User: A phenylalanine sits in a loop between a helix and a strand of my target, an ABM domain-containing protein. What does the surface around it want from a 69-residue minibinder?

Target: MSSPVIVIAQLEAKPEFAPQFRAALDPLIAATLQEAGCLRYQLHQDLDNPHGWMLYEVWESDAALTAHQGQPHFTKFVTTAEPWFAGSTIRRYQPLDA

Starting binder: SSDELRRKALVAILIMTIATLRRYVEERGSEKAEELLREAREAKERASEMSVEDLSSIAMSLLERAENA

Backbone model:
């Protein structure tokens, strides 16, 4: 018995690298949307911080999220963007029954 | 190989953990976050010298502790 996992990833780039950071998100998103366990992967612009973004993610299971974190496109993004990060926060949520 | 891919994924998790901890140190001045940041950087630097099992244990522990820092 598995349940979906919701992820909120808040990402911020150093101002001088924001264009590169933003551009690198495109291939990450495109490849992630092809993963069988990815139900949603949507990028949002922080309205108060032009160098900040939020990814709203829905994974069919915890195993699907774990598989995503092992994908080459995930690893490539993180290692490429490493010097560009100003900061990040990543939180995971379990949907509640209503 | 499976181990090579897992090692790369664990290193990526450490990178994200470091980014989070730097944010906490910068915003909060947290001594706990500073200690965790040193641990995460050391783990990342020595990742190729560790077994995947040991690296996984350390990376997951740091991730969890960073969420509560």
């Amino acid at each position: 018995m598995s349940s979906p996992v919701i992820v909120i990833a808040q990402l911020e780039a150093k101002p001088e690298f924001a264009p590169q950071f933003r551009a690198a998100l495109d291939p990450l998103i495109a490849a992630t949307l092809q993963e069988a366990g990815c139900l949603r992967y949507q990028l949002h612009q922080d309205l108060d911080n032009p160098h900040g973004w939020m990814l709203y993610e829905v994974w069919e299971s915890d195993a699907a999220l774990t598989a995503h974190q092992g994908q080459p496109h995930f690893t490539k993004f993180v290692t490429t963007a490493e010097p560009w990060f100003a900061g990040s926060t990543i939180r995971r949520y379990q949907p509640l029954d209503a | 190989s499976s181990d090579e891919l897992r090692r790369k994924a664990l290193v990526a998790i450490l990178i994200m953990t470091i980014a989070t901890l730097r944010r906490y140190v910068e915003e909060r001045g947290s001594e706990k976050a500073e200690e965790l940041l040193r641990e995460a950087r050391e783990a990342k630097e020595r990742a190729s010298e560790m077994s995947v099992e040991d690296l996984s244990s350390i990376a997951m522990s740091l991730l969890e502790r960073a969420e509560n820092a």

Model: That residue is target F85, and the binder's first helix lies across it and the neighbouring helix and strand. All structures here are computed, and each swap's effect is inferred from those predictions rather than measured.

User: Binder A12, in helix 1, rests against target F74 and V78. If the A12F variant were built, would it bind better than the start?

Model: Probably not; it is predicted to fall far short. No reliable pose emerges, suggesting that the ring cannot fit where a methyl group does.

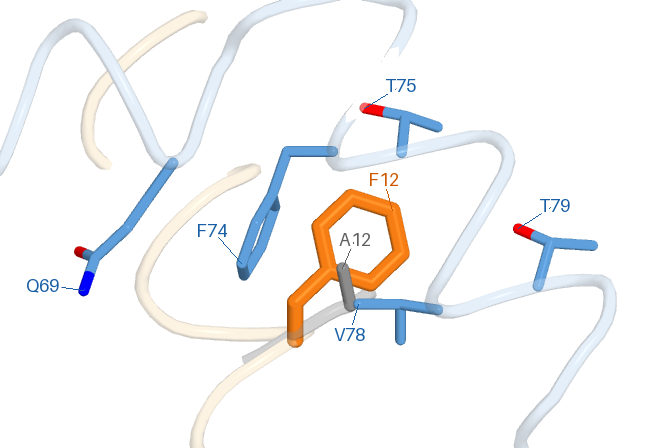
A12F near target F74 and V78, with the old side chain gray, the new one orange and target residues blue. Here and below, any dashes link polar atoms that lie close in one sampled model; the discussion ignores those that don't recur across predictions.

User: Binder K44, in helix 2, forms a salt bridge with target E82. Is K44G favourable or unfavourable for binding?

Model: Unfavourable, by prediction. The binder's placement becomes uncertain. Glycine removes the charge pairing and may also loosen the helix.

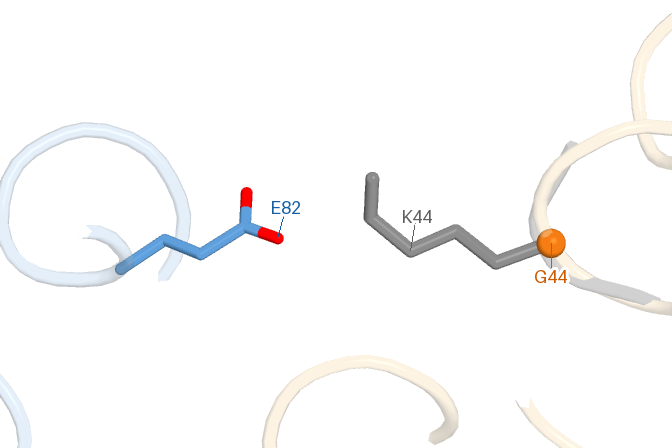
K44G laid onto the earlier pose, beside target E82.

User: In helix 1, binder R23 pairs with target E12 and touches G87. Is R23V an improvement or a regression?

Model: A predicted regression, with no convincing docked arrangement. Valine probably lacks both the reach and the charge to engage that glutamate.

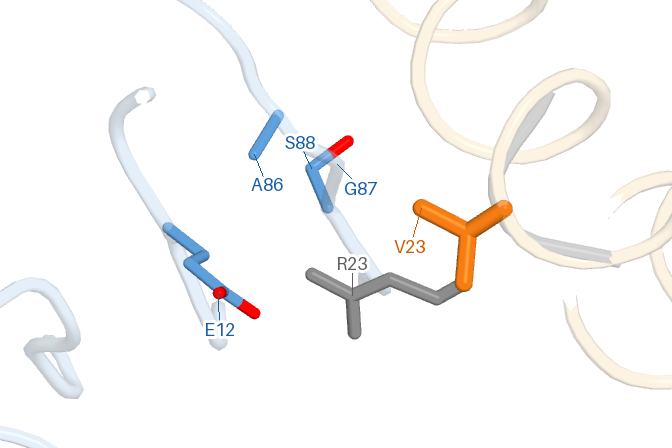
R23V laid onto the earlier pose, near target E12 and G87.

User: Binder I13, also in helix 1, only grazes target Q69. How would I13V change engagement?

Model: It is expected to weaken engagement, and the pose is unresolved. So faint a contact hardly explains that, though valine's poorer fit to helices may contribute.

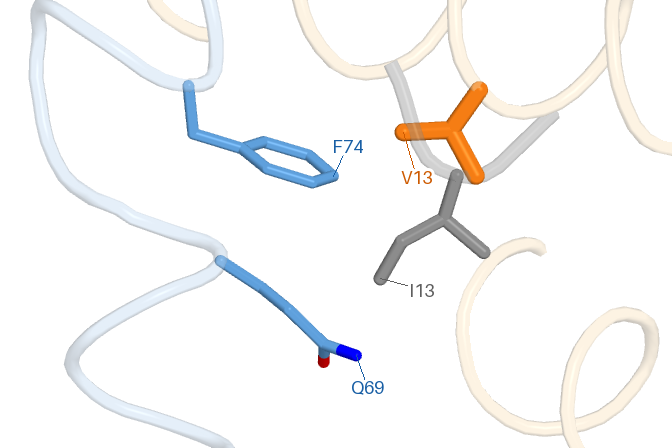
I13V beside target Q69 and F74.

User: Binder E67, in helix 3, makes a salt bridge with target R92. How does E67Y change affinity?

Model: It raises predicted affinity, making this variant the running best. The tyrosine hydrogen-bonds to target Q69 and lies against I90 and R92. A ring with a polar tip seems to suit this mixed patch better than a charge alone.

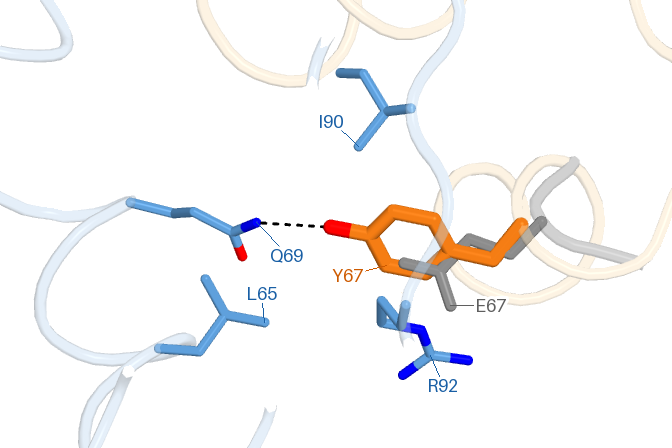
E67Y near target Q69, I90 and R92, with the old binder laid onto the new pose.

User: Binder A19, in helix 1, touches target F85. Would an A19Q variant beat the running best at binding?

Model: Most likely yes, the predictions say, and the swap is kept. Glutamine still touches target F85, while binder M16 loses target I90. The contacts don't explain the gain, though a longer side chain may fill the space better.

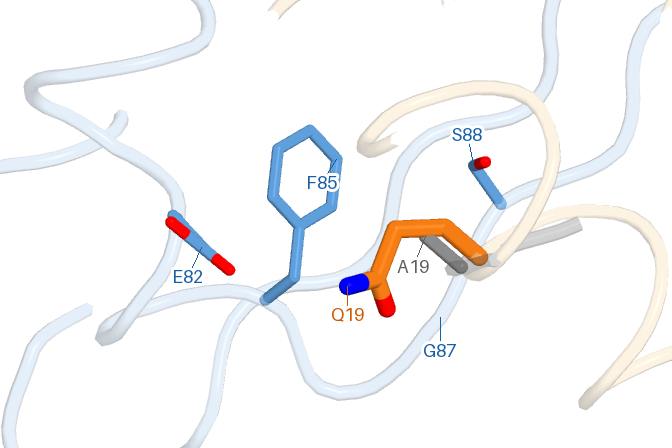
A19Q beside target F85, G87 and S88.

User: Binder R23 now lies along target G87 and T89 while pairing with E12. Is R23K favourable for binding?

Model: It is computed to be unfavourable. Lysine retains the salt bridge and target T89 but loses G87. Charge alone appears insufficient, and arginine's broad, flat end may cover the strand better.

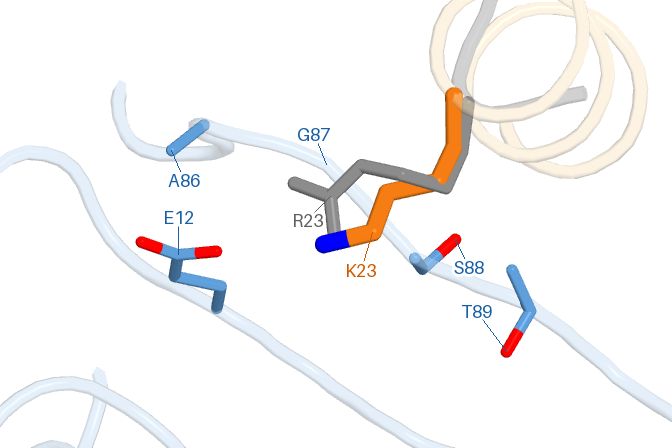
R23K with target E12, G87 and T89.

User: Binder A12 now sits against target T75 and V78. Is A12S an improvement or a regression over the running best?

Model: A large predicted regression. The pose shifts, placing serine against target V78, T79 and E82. Binder I15 loses target V78 and T79, and target Q69 trades binder I13 for M60. Since phenylalanine also fares badly, this spot probably needs something both small and nonpolar.

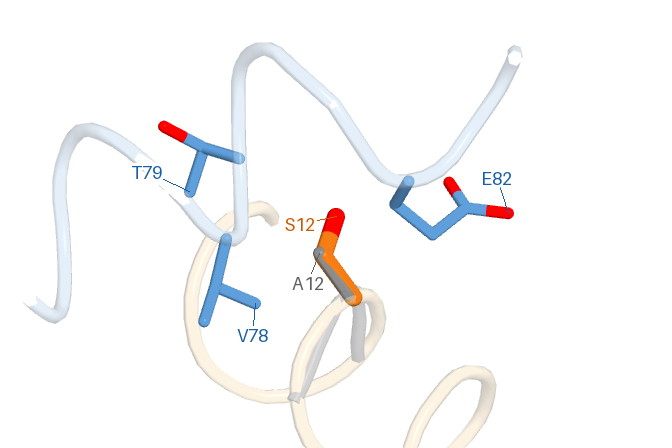
A12S near target V78, T79 and E82, with the old binder laid onto the new pose.

User: Binder A9, in helix 1, skims target Q69, G70 and T75. What would A9G do to engagement?

Model: It strengthens modelled engagement and joins the running best. Glycine keeps only a faint touch on target T75. Removing the methyl might ease the helices' approach, but the contacts leave the cause unclear.

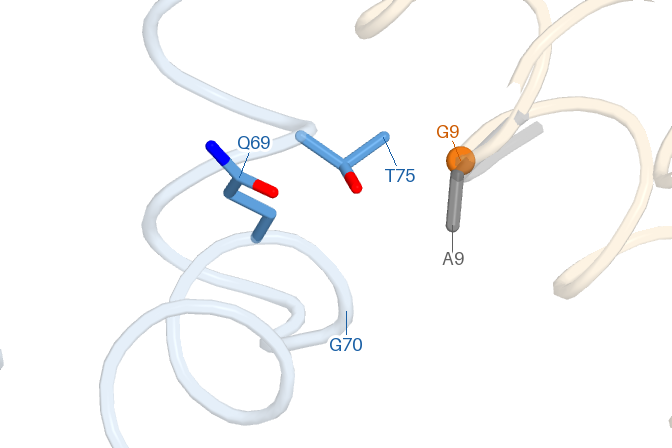
A9G near target Q69, G70 and T75.

User: Binder I15, in helix 1, meets target V78, T79 and E82. How does I15V change affinity?

Model: It lowers predicted affinity sharply. Valine holds target V78 and E82 but misses T79. Isoleucine's extra carbon probably helps fill the gap between the helices.

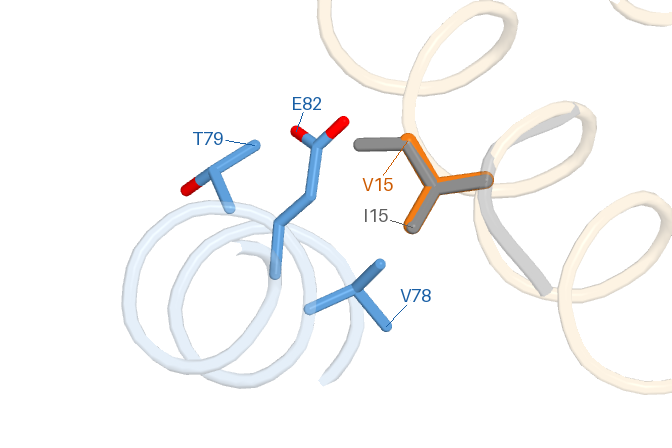
I15V against target V78, T79 and E82.

User: Binder Q19 leans on target F85. Assuming Q19L were built, would it bind better than the running best?

Model: It is predicted to, and it is carried forward. Leucine touches target F85 and S88. Binder M16 regains target I90 and binder T20 hydrogen-bonds to that residue's backbone, although binder I15 loses target T79. A hydrophobic partner for the phenyl ring plausibly seats the helix better along the strand.

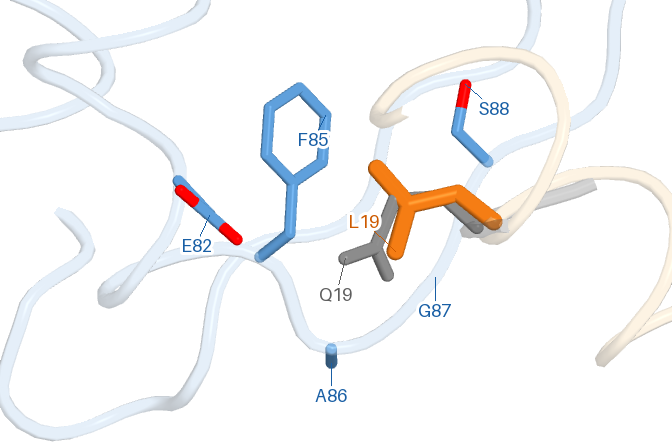
Q19L beside target F85 and S88.

User: With binder L19 against target F85 and S88, is L19A favourable or unfavourable?

Model: Strongly unfavourable in the predictions. Alanine touches target F85 and G87, but binder T20 loses target T89 and its bond to I90, and binder I13 loses target Q69. Leucine's bulk apparently supports contacts beyond its own.

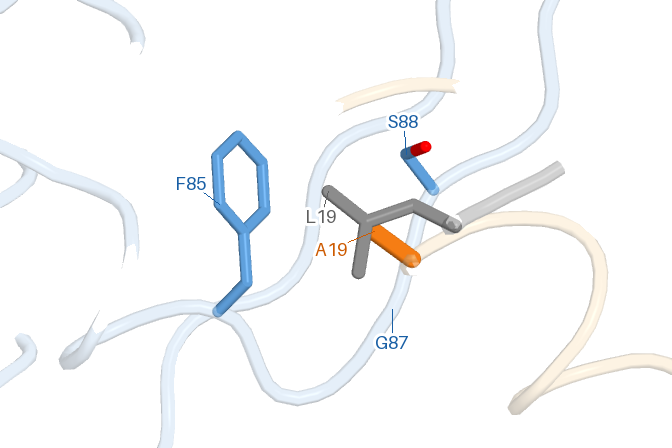
L19A with target F85, G87 and S88.

User: Binder T20, in helix 1, touches target T89 and hydrogen-bonds to the I90 backbone. Is T20W an improvement or a regression?

Model: Neither; it is predicted to perform on par, so threonine stays. Tryptophan covers target T89 and I90 without the hydrogen bond, while binder M16 loses target I90 and binder L19 loses target S88. The ring's added surface may offset those losses.

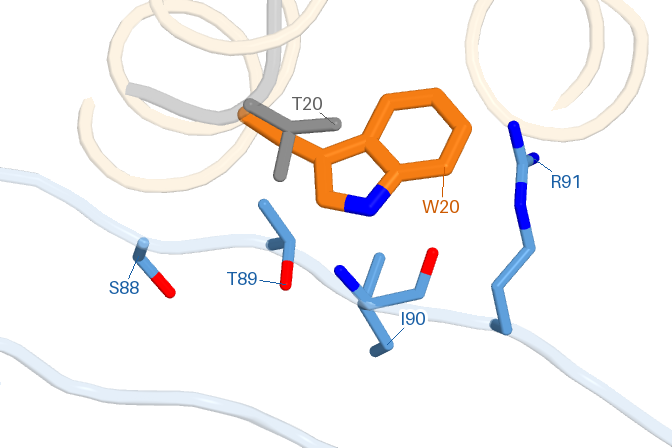
T20W beside target T89 and I90.

User: Back at binder L19, next to target F85 and S88, how would L19K change engagement?

Model: It greatly weakens predicted engagement. In a shifted pose, lysine touches target F85, forms a salt bridge with E82 and hydrogen-bonds to both backbones, but approaches the target's positive K14. New contacts appear elsewhere, yet binder A12, I13 and I15 lose target T75, Q69 and V78, respectively. Repulsion and disturbed packing probably outweigh the gains.

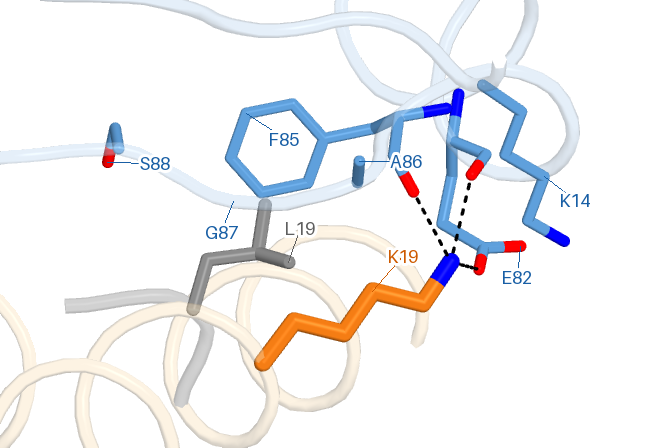
L19K near target K14, E82 and F85.

User: Binder I15 now rests on target V78 and E82. What does I15K do to affinity?

Model: Expected affinity drops steeply, and no dependable pose remains. Despite the nearby glutamate, this position seems to need hydrophobic bulk against target V78.

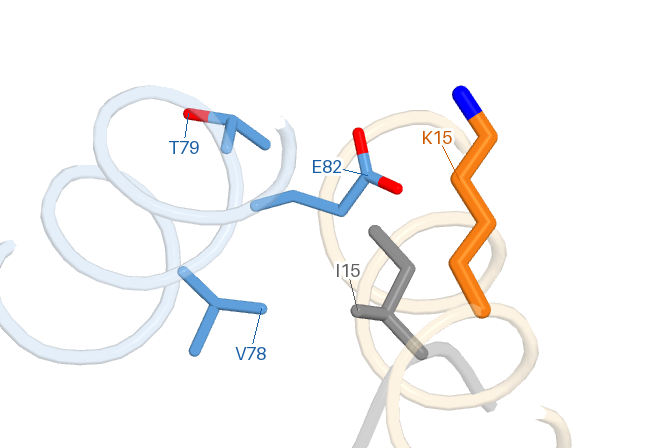
I15K beside target V78, T79 and E82.

User: Binder M60, in helix 3, just brushes target T66. Would an M60S variant beat the running best at binding?

Model: Probably not; they are predicted to be about even, so methionine stays. Serine makes no lasting target contact, suggesting a peripheral position.

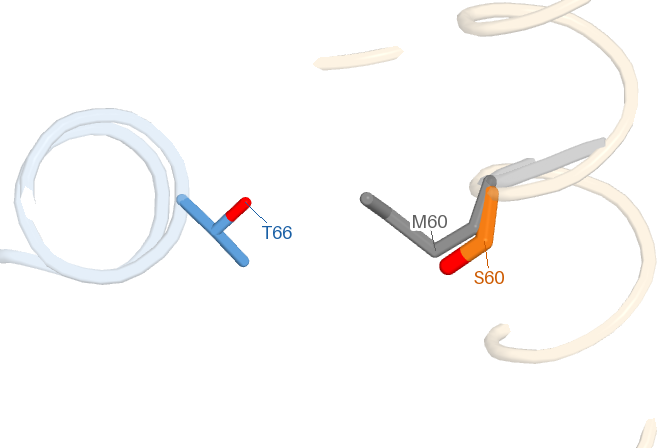
M60S near target T66.

User: Which design is best overall?

Model: The one carrying A9G/A19L/E67Y, which has a confidently modelled interface and is predicted to bind far better than the start.

Final binder: SSDELRRKGLVAILIMTILTLRRYVEERGSEKAEELLREAREAKERASEMSVEDLSSIAMSLLERAYNA

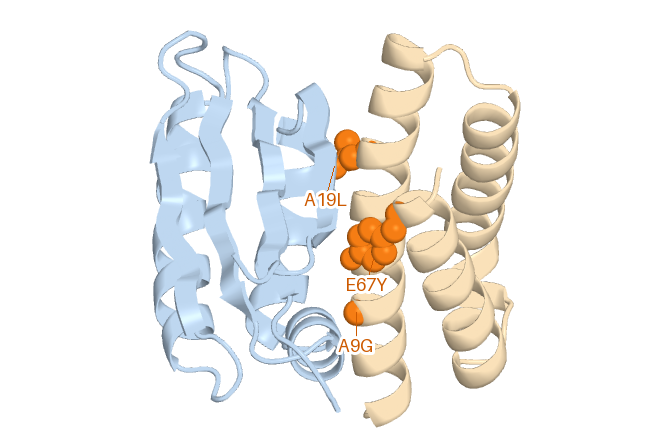
The final complex, with the target pale blue, the binder pale orange and side chains that differ from the start as orange spheres.

User: So what does this target want from a binder?

Model: The predictions favour a closely fitted nonpolar face on helix 1: binder A12 against target T75 and V78, binder I15 against target V78 and E82, and binder L19 against target F85. Binder M16 shares that face, though no swap tests it. Glycine is preferred to alanine at binder position 9, and isoleucine to valine at 13.

Around this core, they favour binder R23 paired with target E12, binder K44 with target E82, and binder Y67 against target Q69 and R92. Binder position 20 accepts threonine or tryptophan, and 60 accepts methionine or serine.

They argue against a bulky or polar residue at binder position 12, shorter side chains or lysine at 15 and 19, and giving up the arginine at 23 or the lysine at 44.